# Mutational analysis of a minibinder against a DUF177 protein

The target is a DUF177 domain-containing protein from Alphaproteobacteria: MYHLPLEFSRPLDVTRVPPQGSTEKISAEAEECAALAVRFGLPAIHGLTAELQVSRWRGEGLKIKGRFTLDLEQTCVVSLEIFRSTLTDTFESYFLPAKAAAGADEAAIEEGDAEPFENGIIDMGEVVAEAAALVLDPYPRKPGVTFADVVDTGASPDEPAQSNPFAELRRLKEGKG

The starting binder is a helical protein of 63 residues: MTRWERMRERIEILLAVKAAFERRGGGNERLIEELSQQIAFFAERLAIRLPEPERRELERLAR

Co-folded model of the target and the binder:
Amino acid sequence: MYHLPLEFSRPLDVTRVPPQGSTEKISAEAEECAALAVRFGLPAIHGLTAELQVSRWRGEGLKIKGRFTLDLEQTCVVSLEIFRSTLTDTFESYFLPAKAAAGADEAAIEEGDAEPFENGIIDMGEVVAEAAALVLDPYPRKPGVTFADVVDTGASPDEPAQSNPFAELRRLKEGKG
Amino acid sequence: MTRWERMRERIEILLAVKAAFERRGGGNERLIEELSQQIAFFAERLAIRLPEPERRELERLAR
Repeated sequence: MYHLPLEFSRPLDVTRVPPQGSTEKISAEAEECAALAVRFGLPAIHGLTAELQVSRWRGEGLKIKGRFTLDLEQTCVVSLEIFRSTLTDTFESYFLPAKAAAGADEAAIEEGDAEPFENGIIDMGEVVAEAAALVLDPYPRKPGVTFADVVDTGASPDEPAQSNPFAELRRLKEGKG
Repeated sequence: MTRWERMRERIEILLAVKAAFERRGGGNERLIEELSQQIAFFAERLAIRLPEPERRELERLAR
């Protein structure tokens, strides 16, 4: 169960999913978009819509295959200007009941391919929000802002200058194997 | 790549981007705040997969 009030909550009762699966369509209201923008660290979100194909998976689990459209504003990392863009993408997510995750299917959860859920509920809004956030460009640039603005003047944000208070980040990266 | 590995990679990238703009200074405070919030978003979700010591450190970095 989520710990904080969700900005875009669309609970799905897993026990009500038909054997043949279902199609769900969700759309964030204006108030929900504003809250998501804050959560995502974006200047604005103007819309988030998704169509989800929900099917049964591994007995009591679910597979959710989705397609979403996110209409947003971002801050250009080169010019610092705010610009609007539209992002459309797809995703697949897999879910198992938390009690099954603690037992026989622990290996699937440890591999990170399946997410545990509690009390027969999966929040479709959270599933979509997470998928959308993962496809955001971590280095957003306004169209038309190019080499004339940055090429000979500055360090790329990708260039590590030094080991600093973020030594733990470097350790995490090197320790993964 | 798993969803959790992508979140970890994203946090690393966002921290690097944030650090670069902190070194530049002036005029980018809004961007730094936006990056901090993005890091926090992913850190909250990744933390449910980590042992307590690593979870606490990740949350500190994401403040």

The site combines an acidic patch (target Glu115, Glu126 and Glu130), a largely nonpolar stretch from Ala133 to Tyr139, and an adjoining surface around Arg39, Phe40 and Val77. The binder initially meets it with helices 1 and 2. All structures and outcomes are computational predictions, and nothing was measured experimentally. Each trial mutates the binder and is compared with the parent sequence, the best design up to that point.

## Helix 1 and the acidic patch

In trial 1, p.Arg3Lys is predicted to bind more tightly. Lysine keeps arginine's salt bridges to target Glu115 and Glu130 and adds packing against Leu134. The binder also shifts, bringing its Phe41 against target Glu130 and its Arg45 into a salt bridge there. The slimmer cation may let the helices seat better, and it enters the parent sequence.

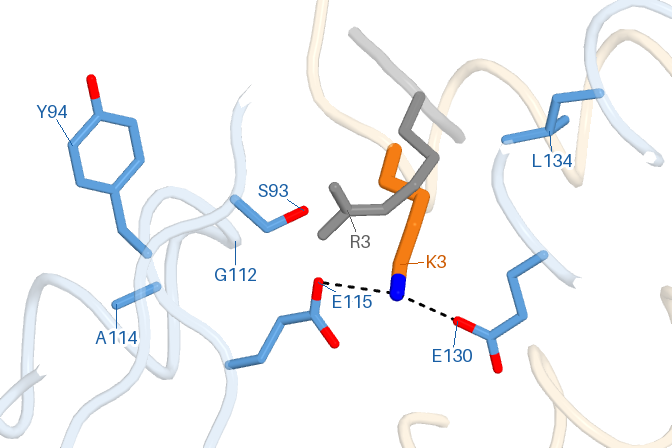
The p.Arg3Lys mutation near target Glu115, Glu130 and Leu134, with the old side chain gray, the new one orange and target residues blue. Throughout, dashed lines are the polar contacts of just the one model drawn; the discussion ignores those that don't recur across predictions.

Trial 2 combines p.Arg10Phe, p.Leu14Met and p.Arg45Glu, and computed binding goes down sharply. No reliable pose emerges, so only the old contacts can guide interpretation. Phenylalanine cannot reproduce Arg10's hydrogen bonds to the target backbone at Ala133, Leu134 and Leu136, while Glu45 would face the acids that Arg45 paired with, target Glu126 and Glu130. Methionine also replaces a leucine resting on target Pro138. These effects cannot be separated, and the mutations are dropped.

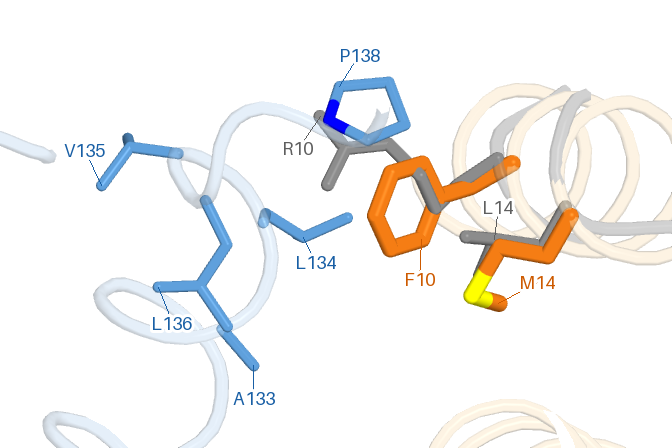
Mutations p.Arg10Phe and p.Leu14Met, overlaid on the parent's pose, near target Ala133, Leu134, Leu136 and Pro138.

The p.Lys3Glu mutation of trial 3 is expected to reduce affinity greatly. Again the binder cannot be placed with confidence. A carboxylate between target Glu115 and Glu130 would presumably turn attraction into repulsion, and Lys3 stays.

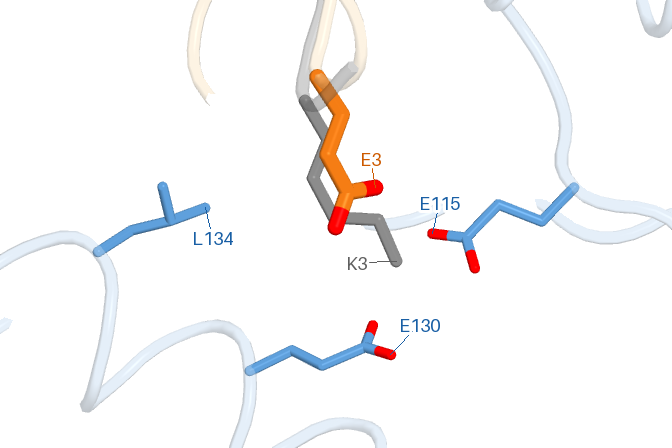
Mutation p.Lys3Glu, overlaid on the parent's pose, near target Glu115, Glu130 and Leu134.

## Helix 2 and the surface around target Phe40

With p.Gln38Ile in trial 4, the modelled interaction gets stronger. Glutamine hydrogen-bonded to the backbone of target Gly41, whereas isoleucine packs against target Phe40. Covering this aromatic side chain seems to be worth more than the polar contact, even though binder Arg10 also loses its bond to target Ala133. Ile38 is carried forward.

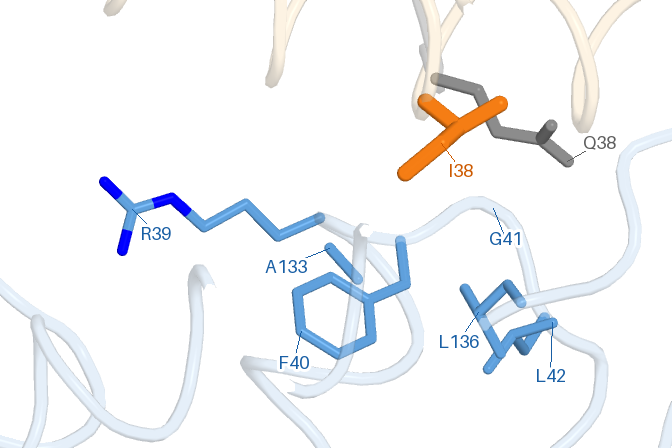
Mutation p.Gln38Ile beside target Phe40 and Gly41.

Trial 5, comprising p.Val17Pro, p.Phe21Val and p.Gln37Arg, comes out behind in the prediction. Arg37 adds target Val38 to the existing Gly41 contact, and Pro17 keeps target Tyr139 while reaching Phe166. However, the small Val21 gives up phenylalanine's packing on target Val77 and Phe166, and a proline may distort helix 1. Either could explain the result, and the set is discarded.

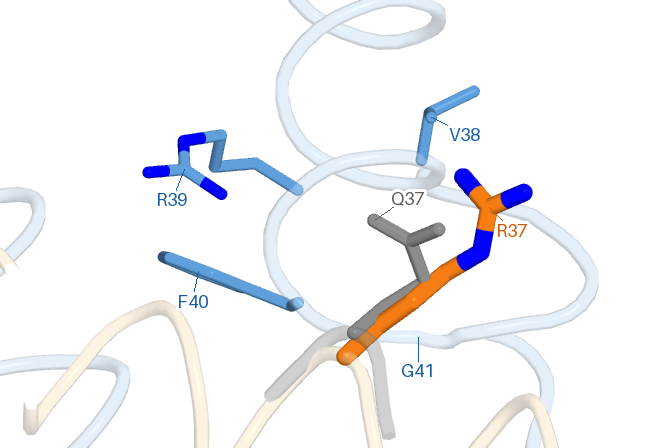
Mutation p.Gln37Arg near target Val38, Arg39 and Gly41.

The trial 6 variant, with p.Leu14Asp, p.Gln37Met and p.Glu44Leu, is predicted to bind more weakly. Met37 spreads from target Gly41 onto Val38 and Arg39, and Leu44 meets target Tyr2 and Leu4, a region glutamate only grazed. Asp14, though, nearly loses target Pro138. Placing a charge beside that nonpolar ring may outweigh the added packing, and the parent sequence stands.

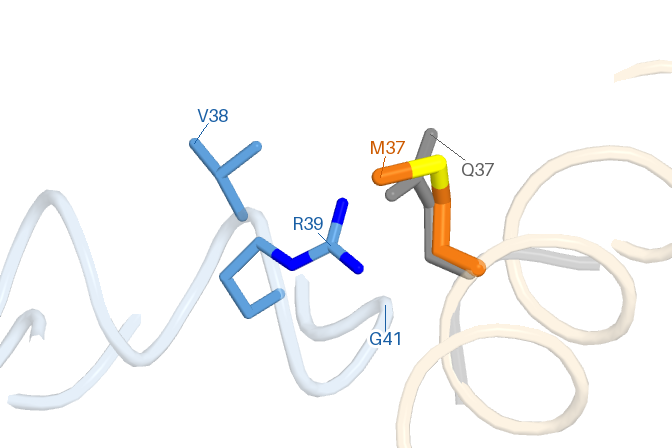
Mutation p.Gln37Met near target Val38, Arg39 and Gly41.

In trial 7, p.Gly27Leu, p.Leu31Ile and p.Ile48Pro are together expected to enhance affinity. Their own contacts do not explain why: Ile31 lies against target Val77 as leucine did, while Leu27 and Pro48 replace marginal contacts with no lasting ones. The effect may be indirect, since the pose moves and binder Glu12 and Phe41 gain packing on target Phe166 and Ala129, respectively. All three join the parent sequence, with no individual credit.

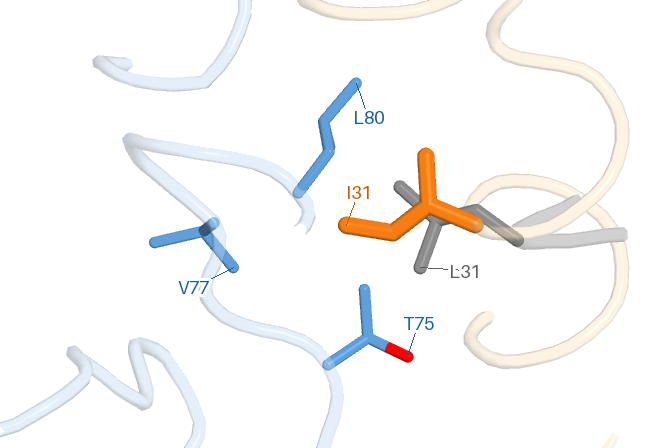
Mutation p.Leu31Ile near target Thr75, Val77 and Leu80.

## Along the binding face of helix 1

Computed binding goes down steeply with p.Lys3Gln in trial 8. The neutral amide forms neither of lysine's salt bridges and only brushes target Ser93 and Glu130, and the binder shifts. Taken with trial 3, this suggests that position 3 needs a positive charge, since merely avoiding repulsion is insufficient. Lysine is retained.

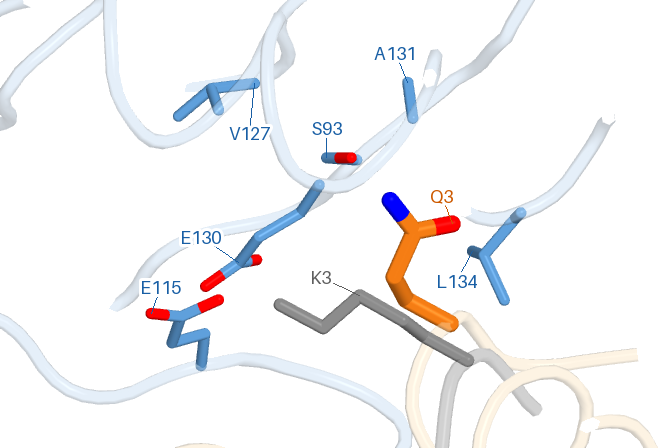
Mutation p.Lys3Gln near target Ser93, Glu115 and Glu130.

Trial 9 introduces p.Arg10Lys and leaves predicted affinity essentially unchanged. Lysine preserves the hydrogen bonds to the backbone of target Leu134 and Leu136, while its packing moves from Pro138 to Leu134. Either long, basic donor appears adequate, and the parent sequence keeps arginine.

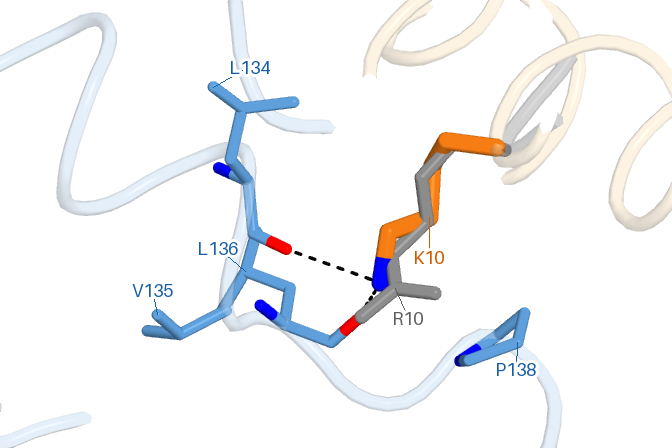
Mutation p.Arg10Lys beside target Leu134, Leu136 and Pro138.

For p.Val17Trp, p.Ala40Asp and p.Phe41Tyr in trial 10, the prediction is about level with the parent sequence. Trp17 extends beyond target Tyr139 to Val77, Glu159 and Pro160 and hydrogen-bonds to the Pro138 backbone. Asp40 forms a salt bridge with target Arg39, but Tyr41 loses phenylalanine's packing on target Ala129 and Glu130. Gains and losses may cancel, and none of the mutations is kept.

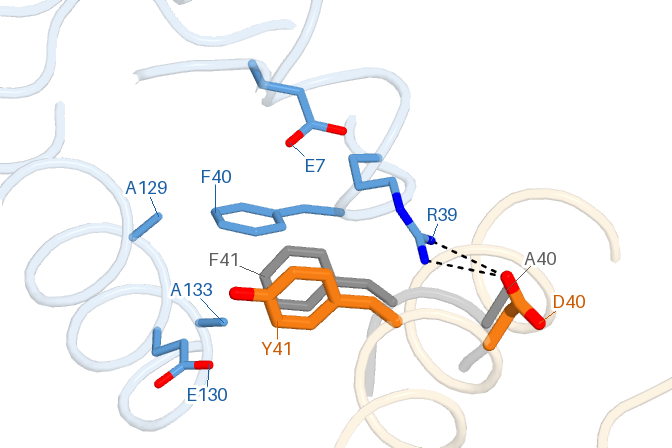
Mutations p.Phe41Tyr and p.Ala40Asp near target Arg39, Phe40, Ala129, Glu130 and Ala133.

Trial 11 makes p.Glu9Asp, p.Glu12Asp and p.Leu14Asn, with little effect on computed binding. Position 9 remains free of stable contacts, the shorter Asp12 leaves target Phe166 and Ala167, and Asn14 scarcely reaches target Pro138. In the shifted pose, binder Lys3 and Phe21 gain target Leu134 and Leu80, respectively, perhaps compensating. Leucine at 14 thus seems dispensable here, although the variant is not adopted.

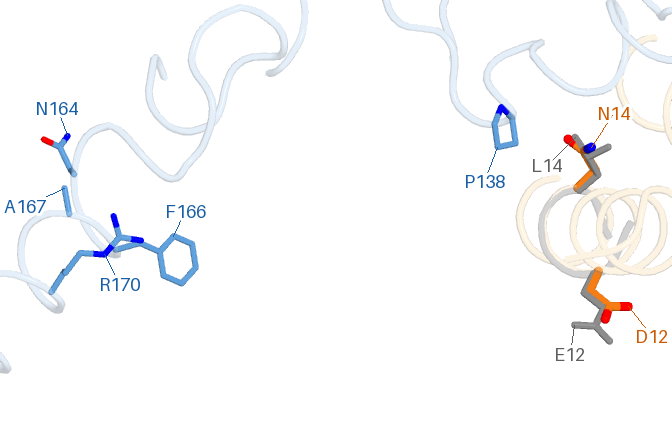
Mutations p.Glu12Asp and p.Leu14Asn near target Pro138, Phe166 and Ala167.

The modelled interaction gets weaker in trial 12, which carries p.Leu14Glu, p.Leu15Gly and p.Ala19Leu. Glu14 still lies on target Pro138, Gly15 loses leucine's contact with target Asn164, and position 19 stays off the interface. As in trial 6, an acid at 14 accompanies the decline, but glycine could equally be loosening the helix. The parent sequence is unchanged.

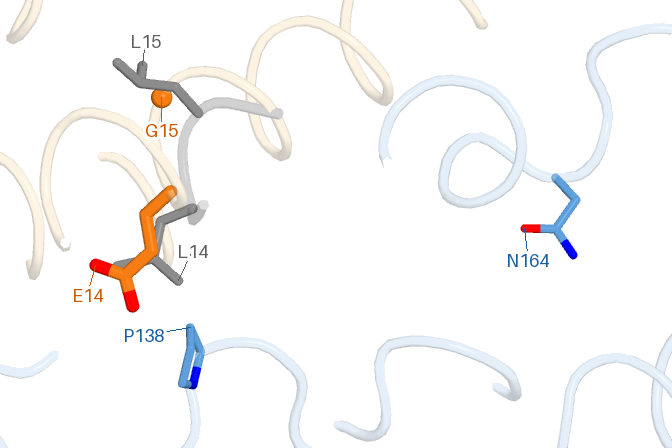
Mutations p.Leu14Glu and p.Leu15Gly near target Pro138 and Asn164.

Trial 13, p.Ile13Thr, is predicted to bind about as tightly as the parent sequence. Threonine maintains the contact with target Pro138 and adds Tyr139. Its similar β-branched shape may be enough for this position, and without a gain Ile13 remains.

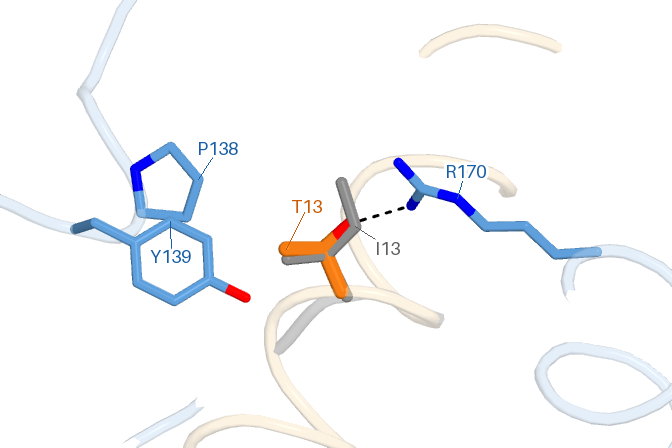
Mutation p.Ile13Thr beside target Pro138 and Tyr139.

## Helix 3 and the interface margins

In trial 14, p.Glu54Ile comes out far behind in the prediction. Glu54 packed against Phe166 and Leu169 in the target's C-terminal helix. Isoleucine meets neither and only skims target Glu110 in an altered pose, where binder Glu12 also loses target Phe166. The mutation may disturb how helix 3 sits, though the contacts do not show why a more hydrophobic residue leaves nonpolar partners. Glu54 is kept.

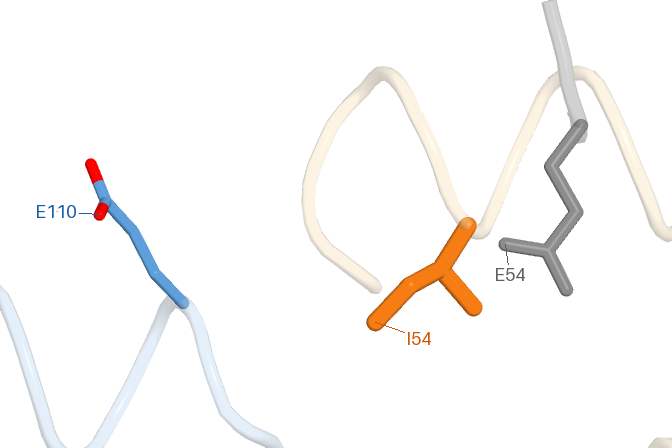
Mutation p.Glu54Ile near target Glu110, with the parent binder overlaid on the new pose.

Trial 15 brings together p.Arg6Tyr, p.Pro51Asp and p.Glu57Met and is expected to reduce affinity. Asp51 gains a salt bridge with target Lys173, and Met57 trades target Leu169 for Pro165 and Phe166. Tyr6 largely relinquishes arginine's packing on target Leu134. That loss, or removing a proline from the loop before helix 3, might be responsible, and the set is rejected.

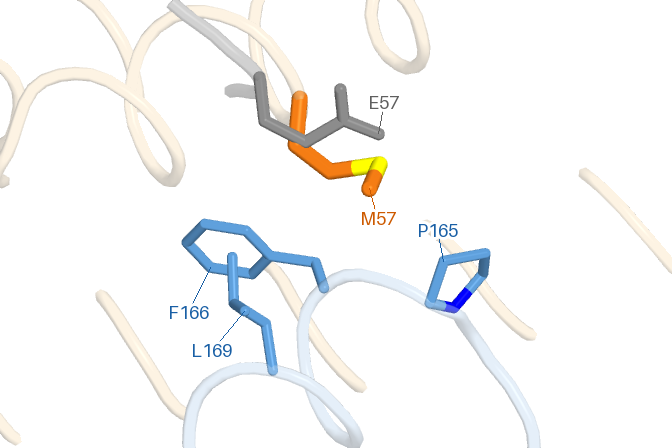
Mutation p.Glu57Met near target Pro165, Phe166 and Leu169.

Tested alone in trial 16, p.Glu44Leu leaves the modelled interaction much as it was. Glutamate's salt bridge with target Arg39 gives way to packing on target Tyr2, apparently an even exchange. This makes Leu44 an unlikely cause of the trial 6 result, although the parent sequence then differed. Glu44 stays.

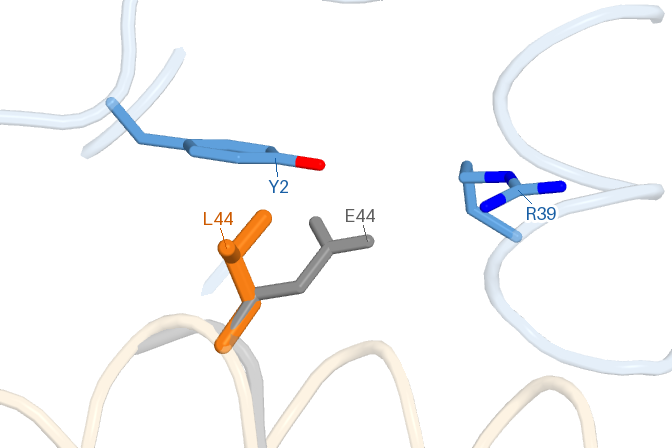
Mutation p.Glu44Leu near target Tyr2 and Arg39.

With p.Glu9Ile, p.Ile31Met and p.Glu34Asp in trial 17, computed binding holds roughly steady. Ile9 makes no persistent contact, and Met31 adds target Thr75 to Val77. The shorter Asp34 keeps target Gly41 but loses the hydrogen bond to Thr75. This margin seems tolerant, and the mutations are not carried forward.

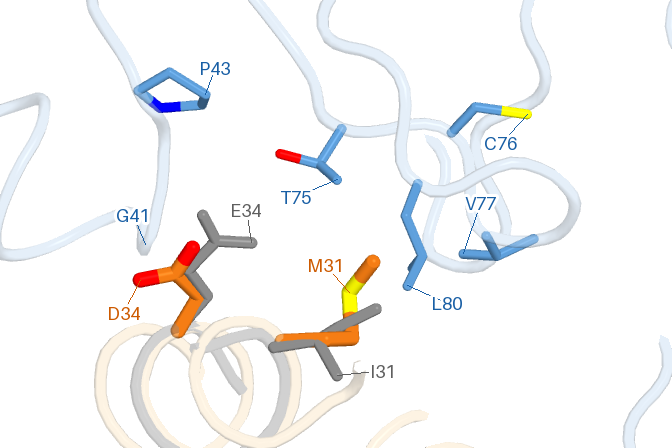
Mutations p.Ile31Met and p.Glu34Asp near target Gly41, Thr75 and Val77.

## The interface as a whole

The best design is that of trial 7, carrying p.Arg3Lys, p.Gly27Leu, p.Leu31Ile, p.Gln38Ile and p.Ile48Pro. It has a confidently modelled interface and is predicted to bind far more tightly than the starting binder.

Its sequence is: MTKWERMRERIEILLAVKAAFERRGGLNERIIEELSQIIAFFAERLAPRLPEPERRELERLAR

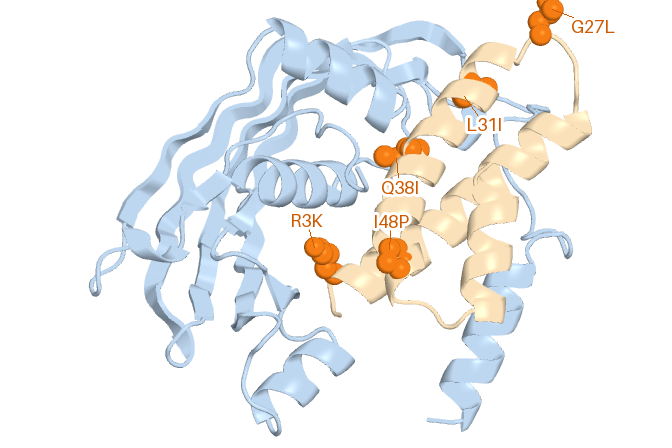
The final complex, with the target pale blue, the binder pale orange and side chains that differ from the start as orange spheres.

The predictions favor a cation at binder position 3, preferably lysine, between target Glu115 and Glu130. They accept arginine or lysine at 10 to bond with the backbone of target Leu134 and Leu136, and they favor isoleucine over glutamine at 38, against target Phe40. Glutamate at 54 is strongly preferred to isoleucine beside target Phe166 and Leu169. Binder Arg45 at the acidic patch and Phe41 and Phe42 over target Ala133 also carry the modelled interface, although none was tested alone. Positions 13 and 44 allow some latitude.

The clearest thing to avoid is an acidic or neutral residue at position 3. Combined mutations suggest, less firmly, avoiding acids at 14 and 45, an aromatic residue at 10, and proline or glycine within helix 1. Extra contacts at the margins do not by themselves assure tighter predicted binding.